The target was a bacterial MPN domain-containing protein.

Target sequence: MRELVVGYRSLRNSDGRVVDVPAVALNNPRNAAAVLGPLVADQAVEVFGVACLSTKHRLLTWHVLSRGTRDSTPVSLPDVFLPACLTPGATGVMVVHNHPSGDPTPSPDDARLTLRLCAAADVLDIALLDHLIVGDEGRYFSFHESGQFTKRT

Starting minibinder sequence: GEESLRILERQMDQLIASLLARNAEKMPHWTERDKERFVALIQEFIDLAVRQAKAAGGGQPERKEALGREYKRRARAAVEAKVREQRRLHAARQ

Co-folded model of the target and the binder:
């Protein structure tokens, strides 16, 4: 599995080992959380990332967009979609973040961000496949699974 | 120096080309509001690319900013031209 930097390189975890990602389609929230959840789980700070996926929903690249207190620039719509524009074969994205508290319940800001991302996805023709929030002990919240995924008209 | 500017140029060229290609089929059906939203989003992407290039170092932040401003103008022009082309092609199929 790769992350987009200038070009491509193998994704490595904090101990320098190459991340081994199962060759499973991320075509439902459970599979997506199983594969992407560990990329943000068990962090003392909030980690927000985006996964770029193929038409068959296979993970192509993973990108961390912010860590800890998001800097003076919050996660913006281009932060989420630019990686997909630069990843050959990408047709959609999933956004993923953790709550360090362990409670994956979305905040009002998470919901507002999700609505903005859905609207941008429609304009850009890059599918927003889900927004996952990762808690502790394998818990997660999926905006898609919860029925809160609103397509802009 | 010059390498960091060339990297930024390539990224902005790829960005514009990718978004134009992905959306070409929809362009004949866009309202003017749809077109303006698309241009605004591309220009936000250009601003992000410039910010990242300045943060990555390699010097010349003023030239990177100037390049970003030029690419925002180019992006608008490219979108306008592509919309006209796609509308013409759509009309010819009728």
């Amino acid at each position: 599995m790769r992350e987009l930097v200038v070009g491509y390189r193998s994704l490595r975890n904090s101990d320098g080992r190459v991340v081994d990602v199962p060759a499973v389609a991320l075509n439902n929230p459970r599979n997506a959380a199983a594969v992407l959840g560990p990329l943000v789980a068990d962090q003392a700070v909030e980690v927000f990332g985006v996964a770029c996926l193929s038409t068959k929903h296979r993970l192509l690249t993973w990108h961390v967009l912010s860590r800890g207190t998001r800097d003076s620039t919050p996660v913006s719509l281009p932060d989420v979609f630019l990686p997909a524009c630069l990843t050959p074969g990408a047709t959609g994205v999933m956004v993923v973040h953790n709550h360090p508290s362990g409670d994956p319940t979305p905040s009002p800001d998470d919901a507002r961000l999700t609505l903005r991302l859905c609207a941008a996805a429609d304009v850009l023709d890059i599918a927003l496949l889900d927004h996952l929030i990762v808690g502790d002990e394998g818990r997660y919240f999926s905006f898609h699974e919860s029925g809160q995924f609103t397509k802009r008209t | 120096g010059e390498e960091s500017l060339r990297i930024l140029e390539r990224q902005m060229d790829q960005l514009i080309a990718s978004l134009l290609a992905r959306n070409a089929e929809k362009m004949p059906h866009w309202t003017e509001r749809d077109k303006e939203r698309f241009v605004a989003l591309i220009q936000e992407f250009i601003d992000l690319a410039v910010r990242q290039a300045k943060a990555a170092g390699g010097g010349q932040p003023e030239r990177k900013e100037a390049l970003g401003r030029e690419y925002k103008r180019r992006a608008r022009a490219a979108v306008e031209a592509k919309v006209r082309e796609q509308r013409r092609l759509h009309a010819a199929r009728q």

However plausible they seem, the structures and binding effects described here were all computed, and none was measured.

The first candidate was p.Lys26Arg+p.Ala49Leu, in the binder's first and second helices respectively. The starting design could not be placed reliably on the target, so neither old residue had assignable contacts. The pair was predicted to be very helpful and became the working design. Arg26 lay against target Asp125, formed a salt bridge with it and hydrogen-bonded to the backbone of Asp122, while Leu49 met target Leu82. A polar anchor and a hydrophobic contact may together have settled the binder, but their shares could not be separated.

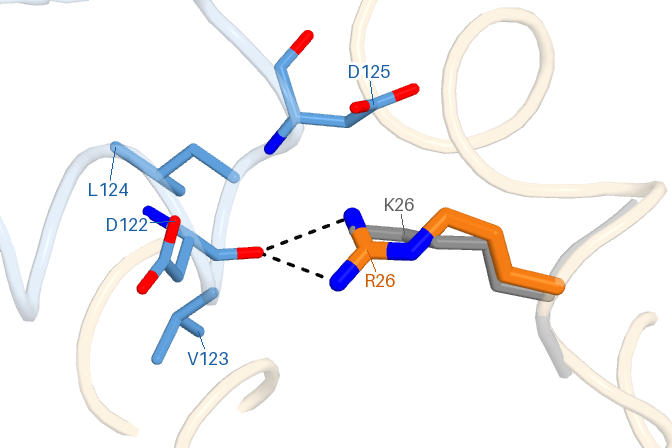
Position 26 in p.Lys26Arg near target Asp122 and Asp125, with the old side chain gray, the new one orange and target residues blue. These views use one predicted model apiece and draw its polar contacts as dashes; a bond that most other predictions lack is treated as absent in the text.

Next came p.Gln11Ile+p.Ser18Phe, in the first helix. Gln11 had grazed target Leu86, and Ser18 had touched target Cys85 and hydrogen-bonded to its backbone. These changes were predicted to be helpful and were carried forward. Ile11 now rested on Leu86 and Phe18 on Cys85, suggesting that added nonpolar contact outweighed the lost hydrogen bond. Binder Arg22 also shifted, leaving target Ala84, Ala90 and Ile126 for Thr91 and the backbone of Asp125.

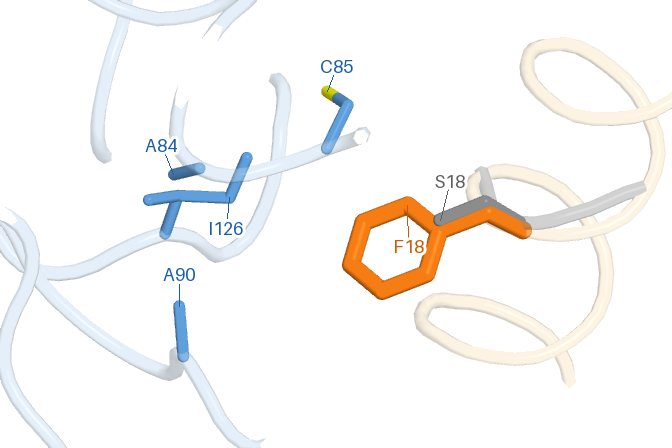
The p.Ser18Phe change near target Ala84, Cys85, Ala90 and Ile126, with the old binder superposed on the new pose.

In the second helix, p.Phe38Trp replaced a ring that leaned on target Val123. It was predicted to be very harmful. No dependable binding mode remained, perhaps because the larger indole did not fit there.

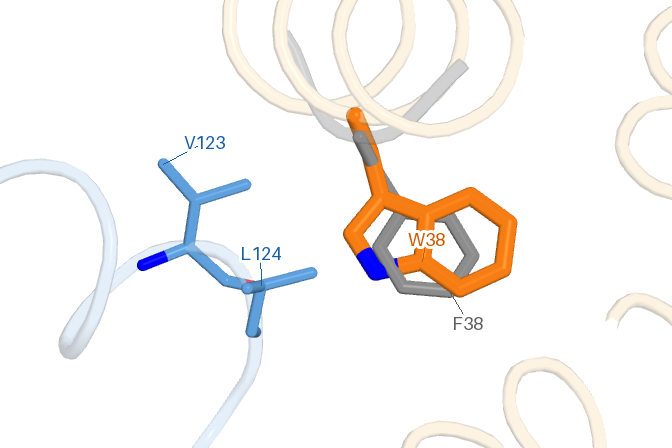
The p.Phe38Trp change beside target Val123 and Leu124.

The change p.Phe45Tyr altered a binder ring lying among target Pro78, Phe81, Leu82, Cys85 and Leu124. This too was predicted to be very harmful. The binder's placement became uncertain; the added hydroxyl probably found neither room nor a partner in that nonpolar patch.

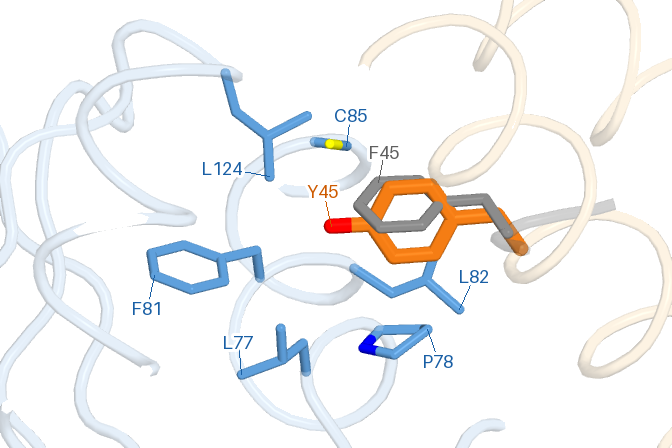
The p.Phe45Tyr change among target Pro78, Phe81, Leu82, Cys85 and Leu124.

Near the binder's N-terminus, p.Glu3Tyr+p.Ile7Met changed residues with no consistent target contact. The prediction was that the pair would be harmful, and it was dropped. Tyr3 reached target Leu4 and Met7 brushed target Glu3, but these peripheral contacts did not explain the decline.

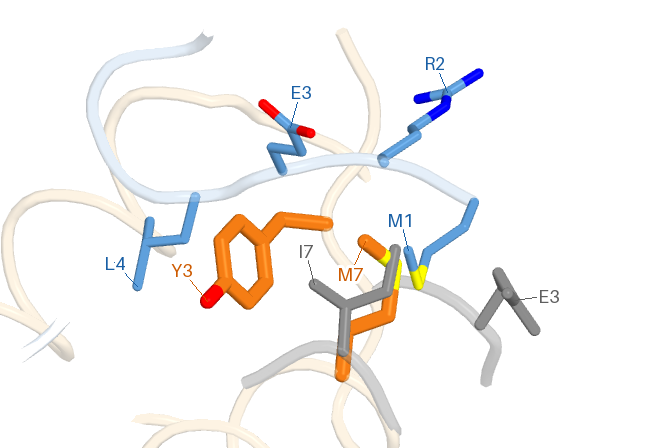
The changes p.Glu3Tyr+p.Ile7Met near target Met1, Arg2, Glu3 and Leu4.

With p.Phe45Leu, the ring spanning target Pro78, Phe81, Leu82, Cys85 and Leu124 gave way to a smaller aliphatic group. The change was predicted to be helpful and joined the working design. Leu45 touched only Pro78 and Leu82, so the gain did not come from wider contact at this position. A compact side chain may have let the helix sit more comfortably.

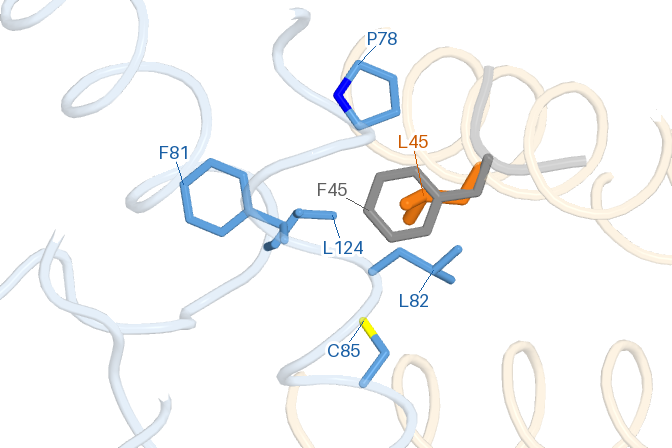
The p.Phe45Leu change among target Pro78, Phe81, Leu82, Cys85 and Leu124.

The candidate p.Arg26Pro removed a binder arginine that by now formed salt bridges with target Asp122 and Asp125 and a hydrogen bond to the Asp122 backbone, although it lay near the like-charged target Arg152. It was predicted to be severely harmful. The complex was no longer well defined. Proline could supply none of those bonds and may also have distorted the first helix.

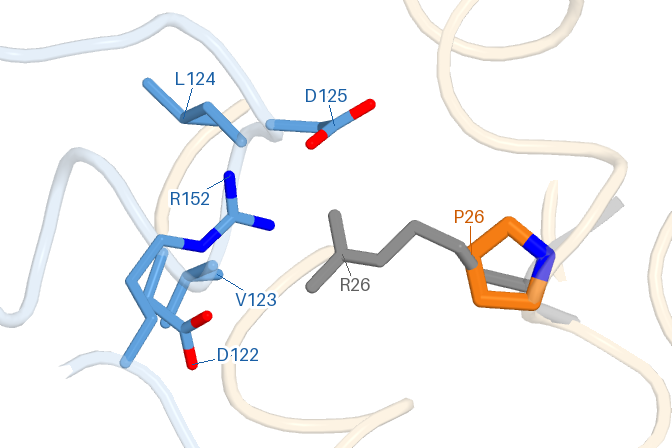
The p.Arg26Pro variant superposed on the earlier pose, near target Asp122, Asp125 and Arg152.

In p.Leu48Ile, a second-helix residue touching target Pro78, Asp79 and Leu82 was exchanged for its isomer. Conservative as that was, it was predicted to be very harmful. Ile48 kept Pro78 and Asp79 but lost Leu82. Branching closer to the backbone probably cost it the necessary reach, and isoleucine also suits helices less well.

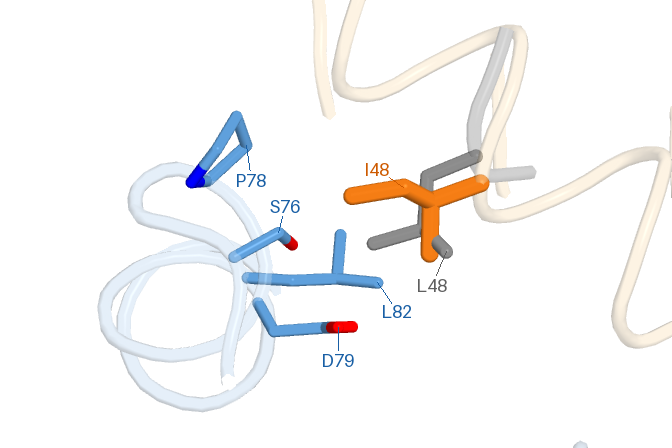
The p.Leu48Ile change beside target Pro78, Asp79 and Leu82.

Both helices were altered in p.Arg22Tyr+p.Leu41Tyr. Arg22 had lain against target Thr91 and Asp125, hydrogen-bonding to their backbones, and Leu41 had contacted target Ala120, Val123 and Leu124. The combination was predicted to be strongly harmful. The binder moved to a different pose, with Tyr22 on target Arg2 and Tyr41 against target Glu3, hydrogen-bonded to the Leu4 backbone. Either tyrosine might have been incompatible with the original site.

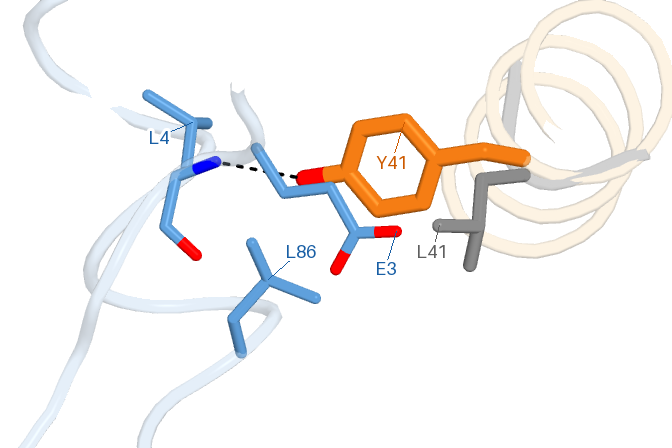
The p.Leu41Tyr change near target Glu3, Leu4 and Leu86, with the old binder superposed on the new pose.

The pair p.Leu15Arg+p.Phe18Trp replaced first-helix residues that both rested on target Cys85. These changes were predicted to be very harmful. No convincing complex emerged, which could reflect a charge in a nonpolar contact, an oversized ring, or both.

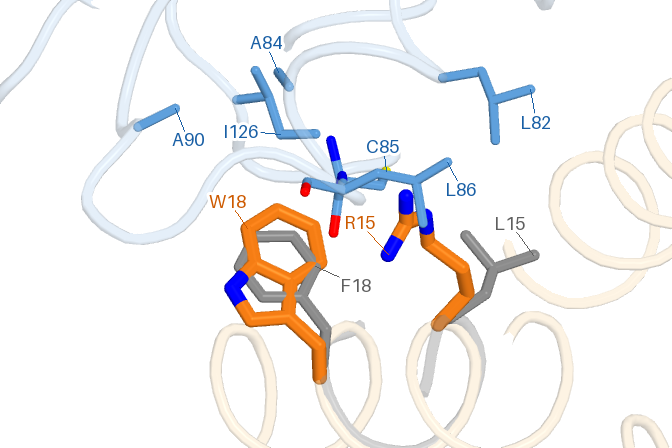
The p.Leu15Arg+p.Phe18Trp variant superposed on the earlier pose, around target Leu82, Cys85 and Leu86.

Another candidate, p.Phe38Met, substituted a flexible chain for the binder ring, which now touched both target Val123 and Leu124. It was predicted to be highly harmful. Met38 kept both partners, though binder Leu41 lost target Ala120. That modest difference hardly accounted for so large an effect; the rigid ring may have braced its neighbors.

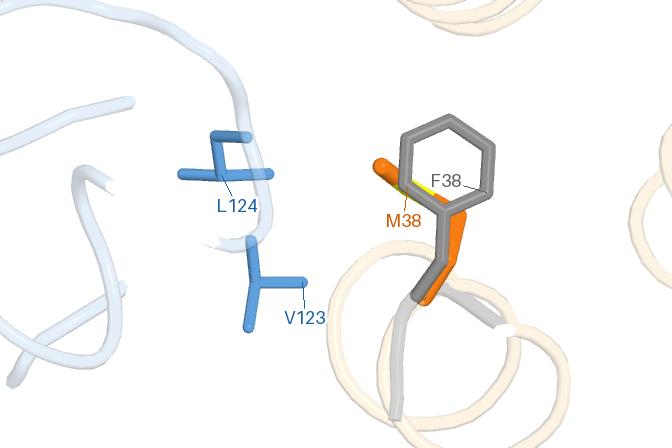
The p.Phe38Met change beside target Val123 and Leu124.

In p.Arg22Leu+p.Leu45Phe, the binder gave up the arginine bonded to the backbones of target Thr91 and Asp125, and its leucine on target Pro78 and Leu82 reverted to phenylalanine. Together they were predicted to be very harmful. Leu22 touched target Asp125 and Ile126 without those hydrogen bonds, Phe45 recovered its former contacts, and binder Phe38 lost target Leu124. Phe45 had already compared unfavorably with leucine, and the missing hydrogen bonds probably added to the cost.

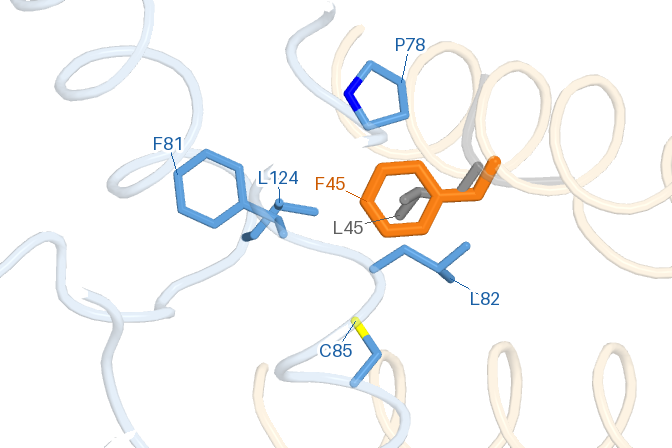
The p.Leu45Phe change among target Pro78, Phe81, Leu82, Cys85 and Leu124.

The changes p.Leu45Tyr+p.Leu48Asn affected binder leucines that shared target Pro78 and Leu82, with Leu48 also touching Asp79. The candidate was predicted to be severely harmful. Its position on the target was unresolved, as with Tyr45 earlier. Both replacements brought polar groups to a largely hydrophobic surface, though the effect of Asn48 alone remained unknown.

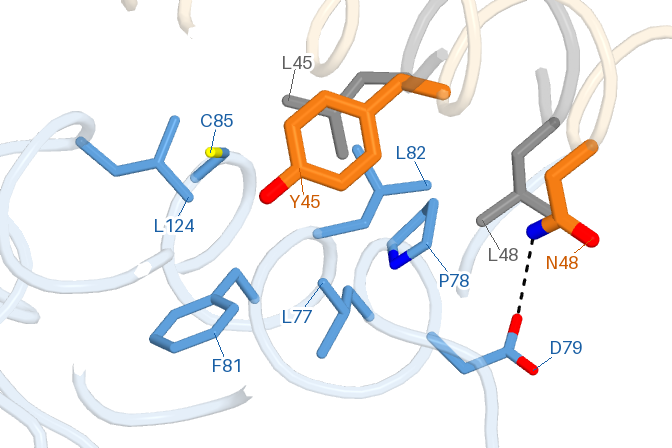
The changes p.Leu45Tyr+p.Leu48Asn near target Pro78, Asp79, Phe81 and Leu82.

Also in the second helix, p.Phe38Ile+p.Glu44Lys replaced the ring on target Val123 and Leu124 and a glutamate lying against target Pro78. This pair was predicted to be very harmful. The binder again lacked a reliable placement. Isoleucine may have failed to reproduce the phenyl ring's shape, as tryptophan and methionine apparently had, but the charge reversal could also have contributed.

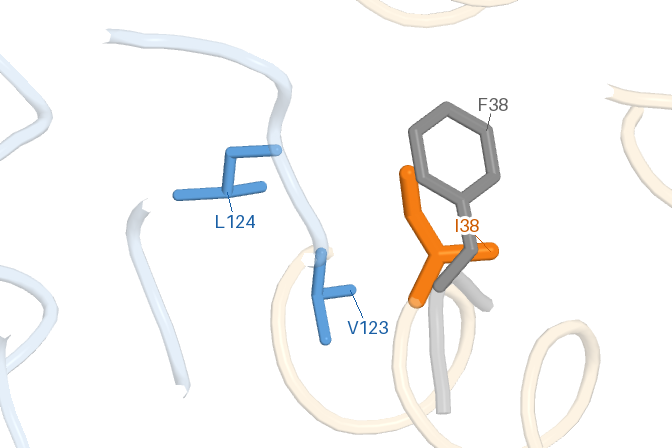
The p.Phe38Ile change beside target Val123 and Leu124.

The candidate p.Ile11Met+p.Ala55Pro changed the binder's contact with target Leu86 and a second-helix alanine that had no regular partner. It was predicted to be harmless but offered no clear gain, so the working design stood. Met11 only skimmed Leu86 and Pro55 made no lasting contact, suggesting some tolerance at the interface's margins.

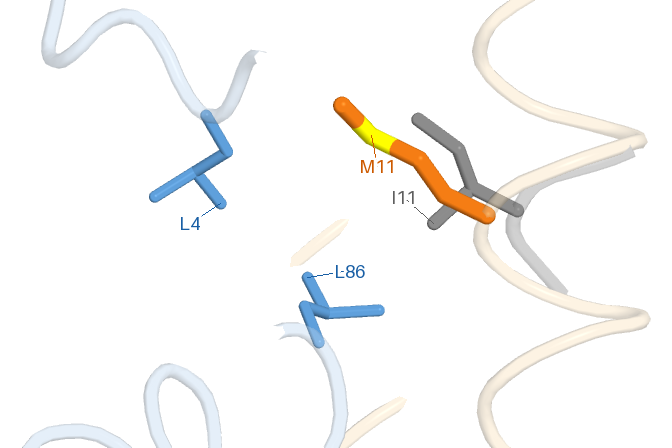
The p.Ile11Met change near target Leu4 and Leu86.

With p.Phe18Leu+p.Arg26Asn, the binder lost both its ring on target Cys85 and the arginine bridging target Asp122 and Asp125. The prediction was again that the changes would be very harmful. No well-supported pose was found. Short, neutral asparagine could not replace the salt bridges, and leucine may have covered Cys85 less well, but neither change was tested alone.

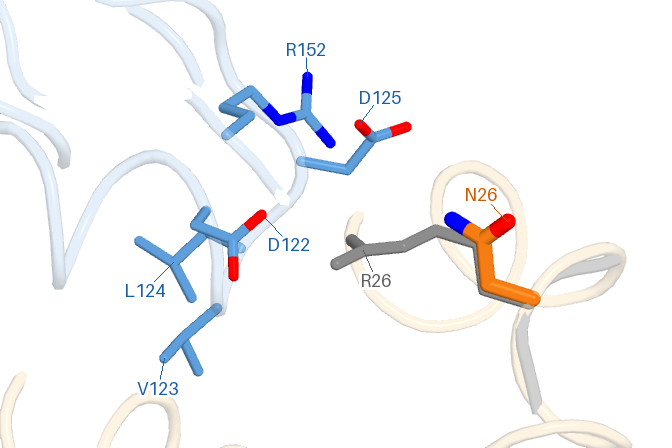
The p.Phe18Leu+p.Arg26Asn variant superposed on the earlier pose, showing position 26 near target Asp122, Asp125 and Arg152.

The best design overall carried p.Gln11Ile+p.Ser18Phe+p.Lys26Arg+p.Phe45Leu+p.Ala49Leu. It was predicted to be far better than the start, with a confidently modelled interface.

Final sequence: GEESLRILERIMDQLIAFLLARNAERMPHWTERDKERFVALIQELIDLLVRQAKAAGGGQPERKEALGREYKRRARAAVEAKVREQRRLHAARQ

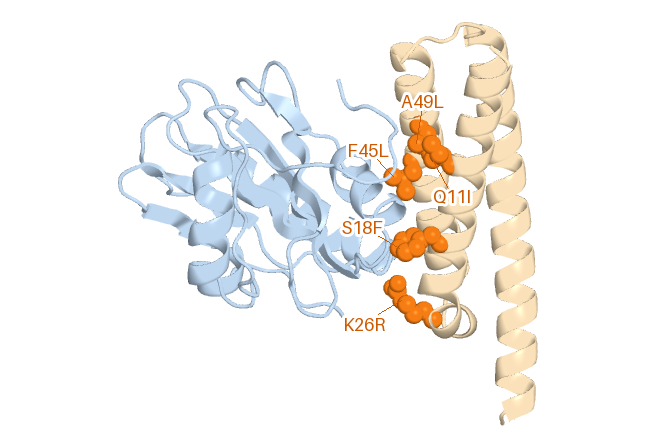
The final complex, with the target pale blue, the binder pale orange and side chains that differ from the start as orange spheres.

For this target, the predictions favored two helices presenting a hydrophobic face with a polar edge. In the first helix, binder Ile11 covered target Leu86, while Leu15, Phe18 and Leu19 gathered around target Cys85. In the second, binder Phe38 and Leu41 met target Val123 and Leu124, and Leu45, Leu48 and Leu49 shared target Leu82, with Leu45 and Leu48 also on Pro78. Shape appeared to matter as much as hydrophobicity: phenylalanine was preferred at 38, and leucine at 45 and 48.

At the polar edge, the predictions favored arginine at binder position 26, paired with target Asp122 and Asp125, and at 22, hydrogen-bonded to the target backbone at Thr91 and Asp125. Binder Asn23, never varied, added a bond to the backbone of target Leu124. Support for Arg22, Leu15, Phe18 and Leu41 came only from combined changes. The predictions argued against bulkier rings or polar groups within the hydrophobic face, isoleucine at 48, giving up either of those arginines, and enlarging the binder's N-terminal residues to reach the target's N-terminus.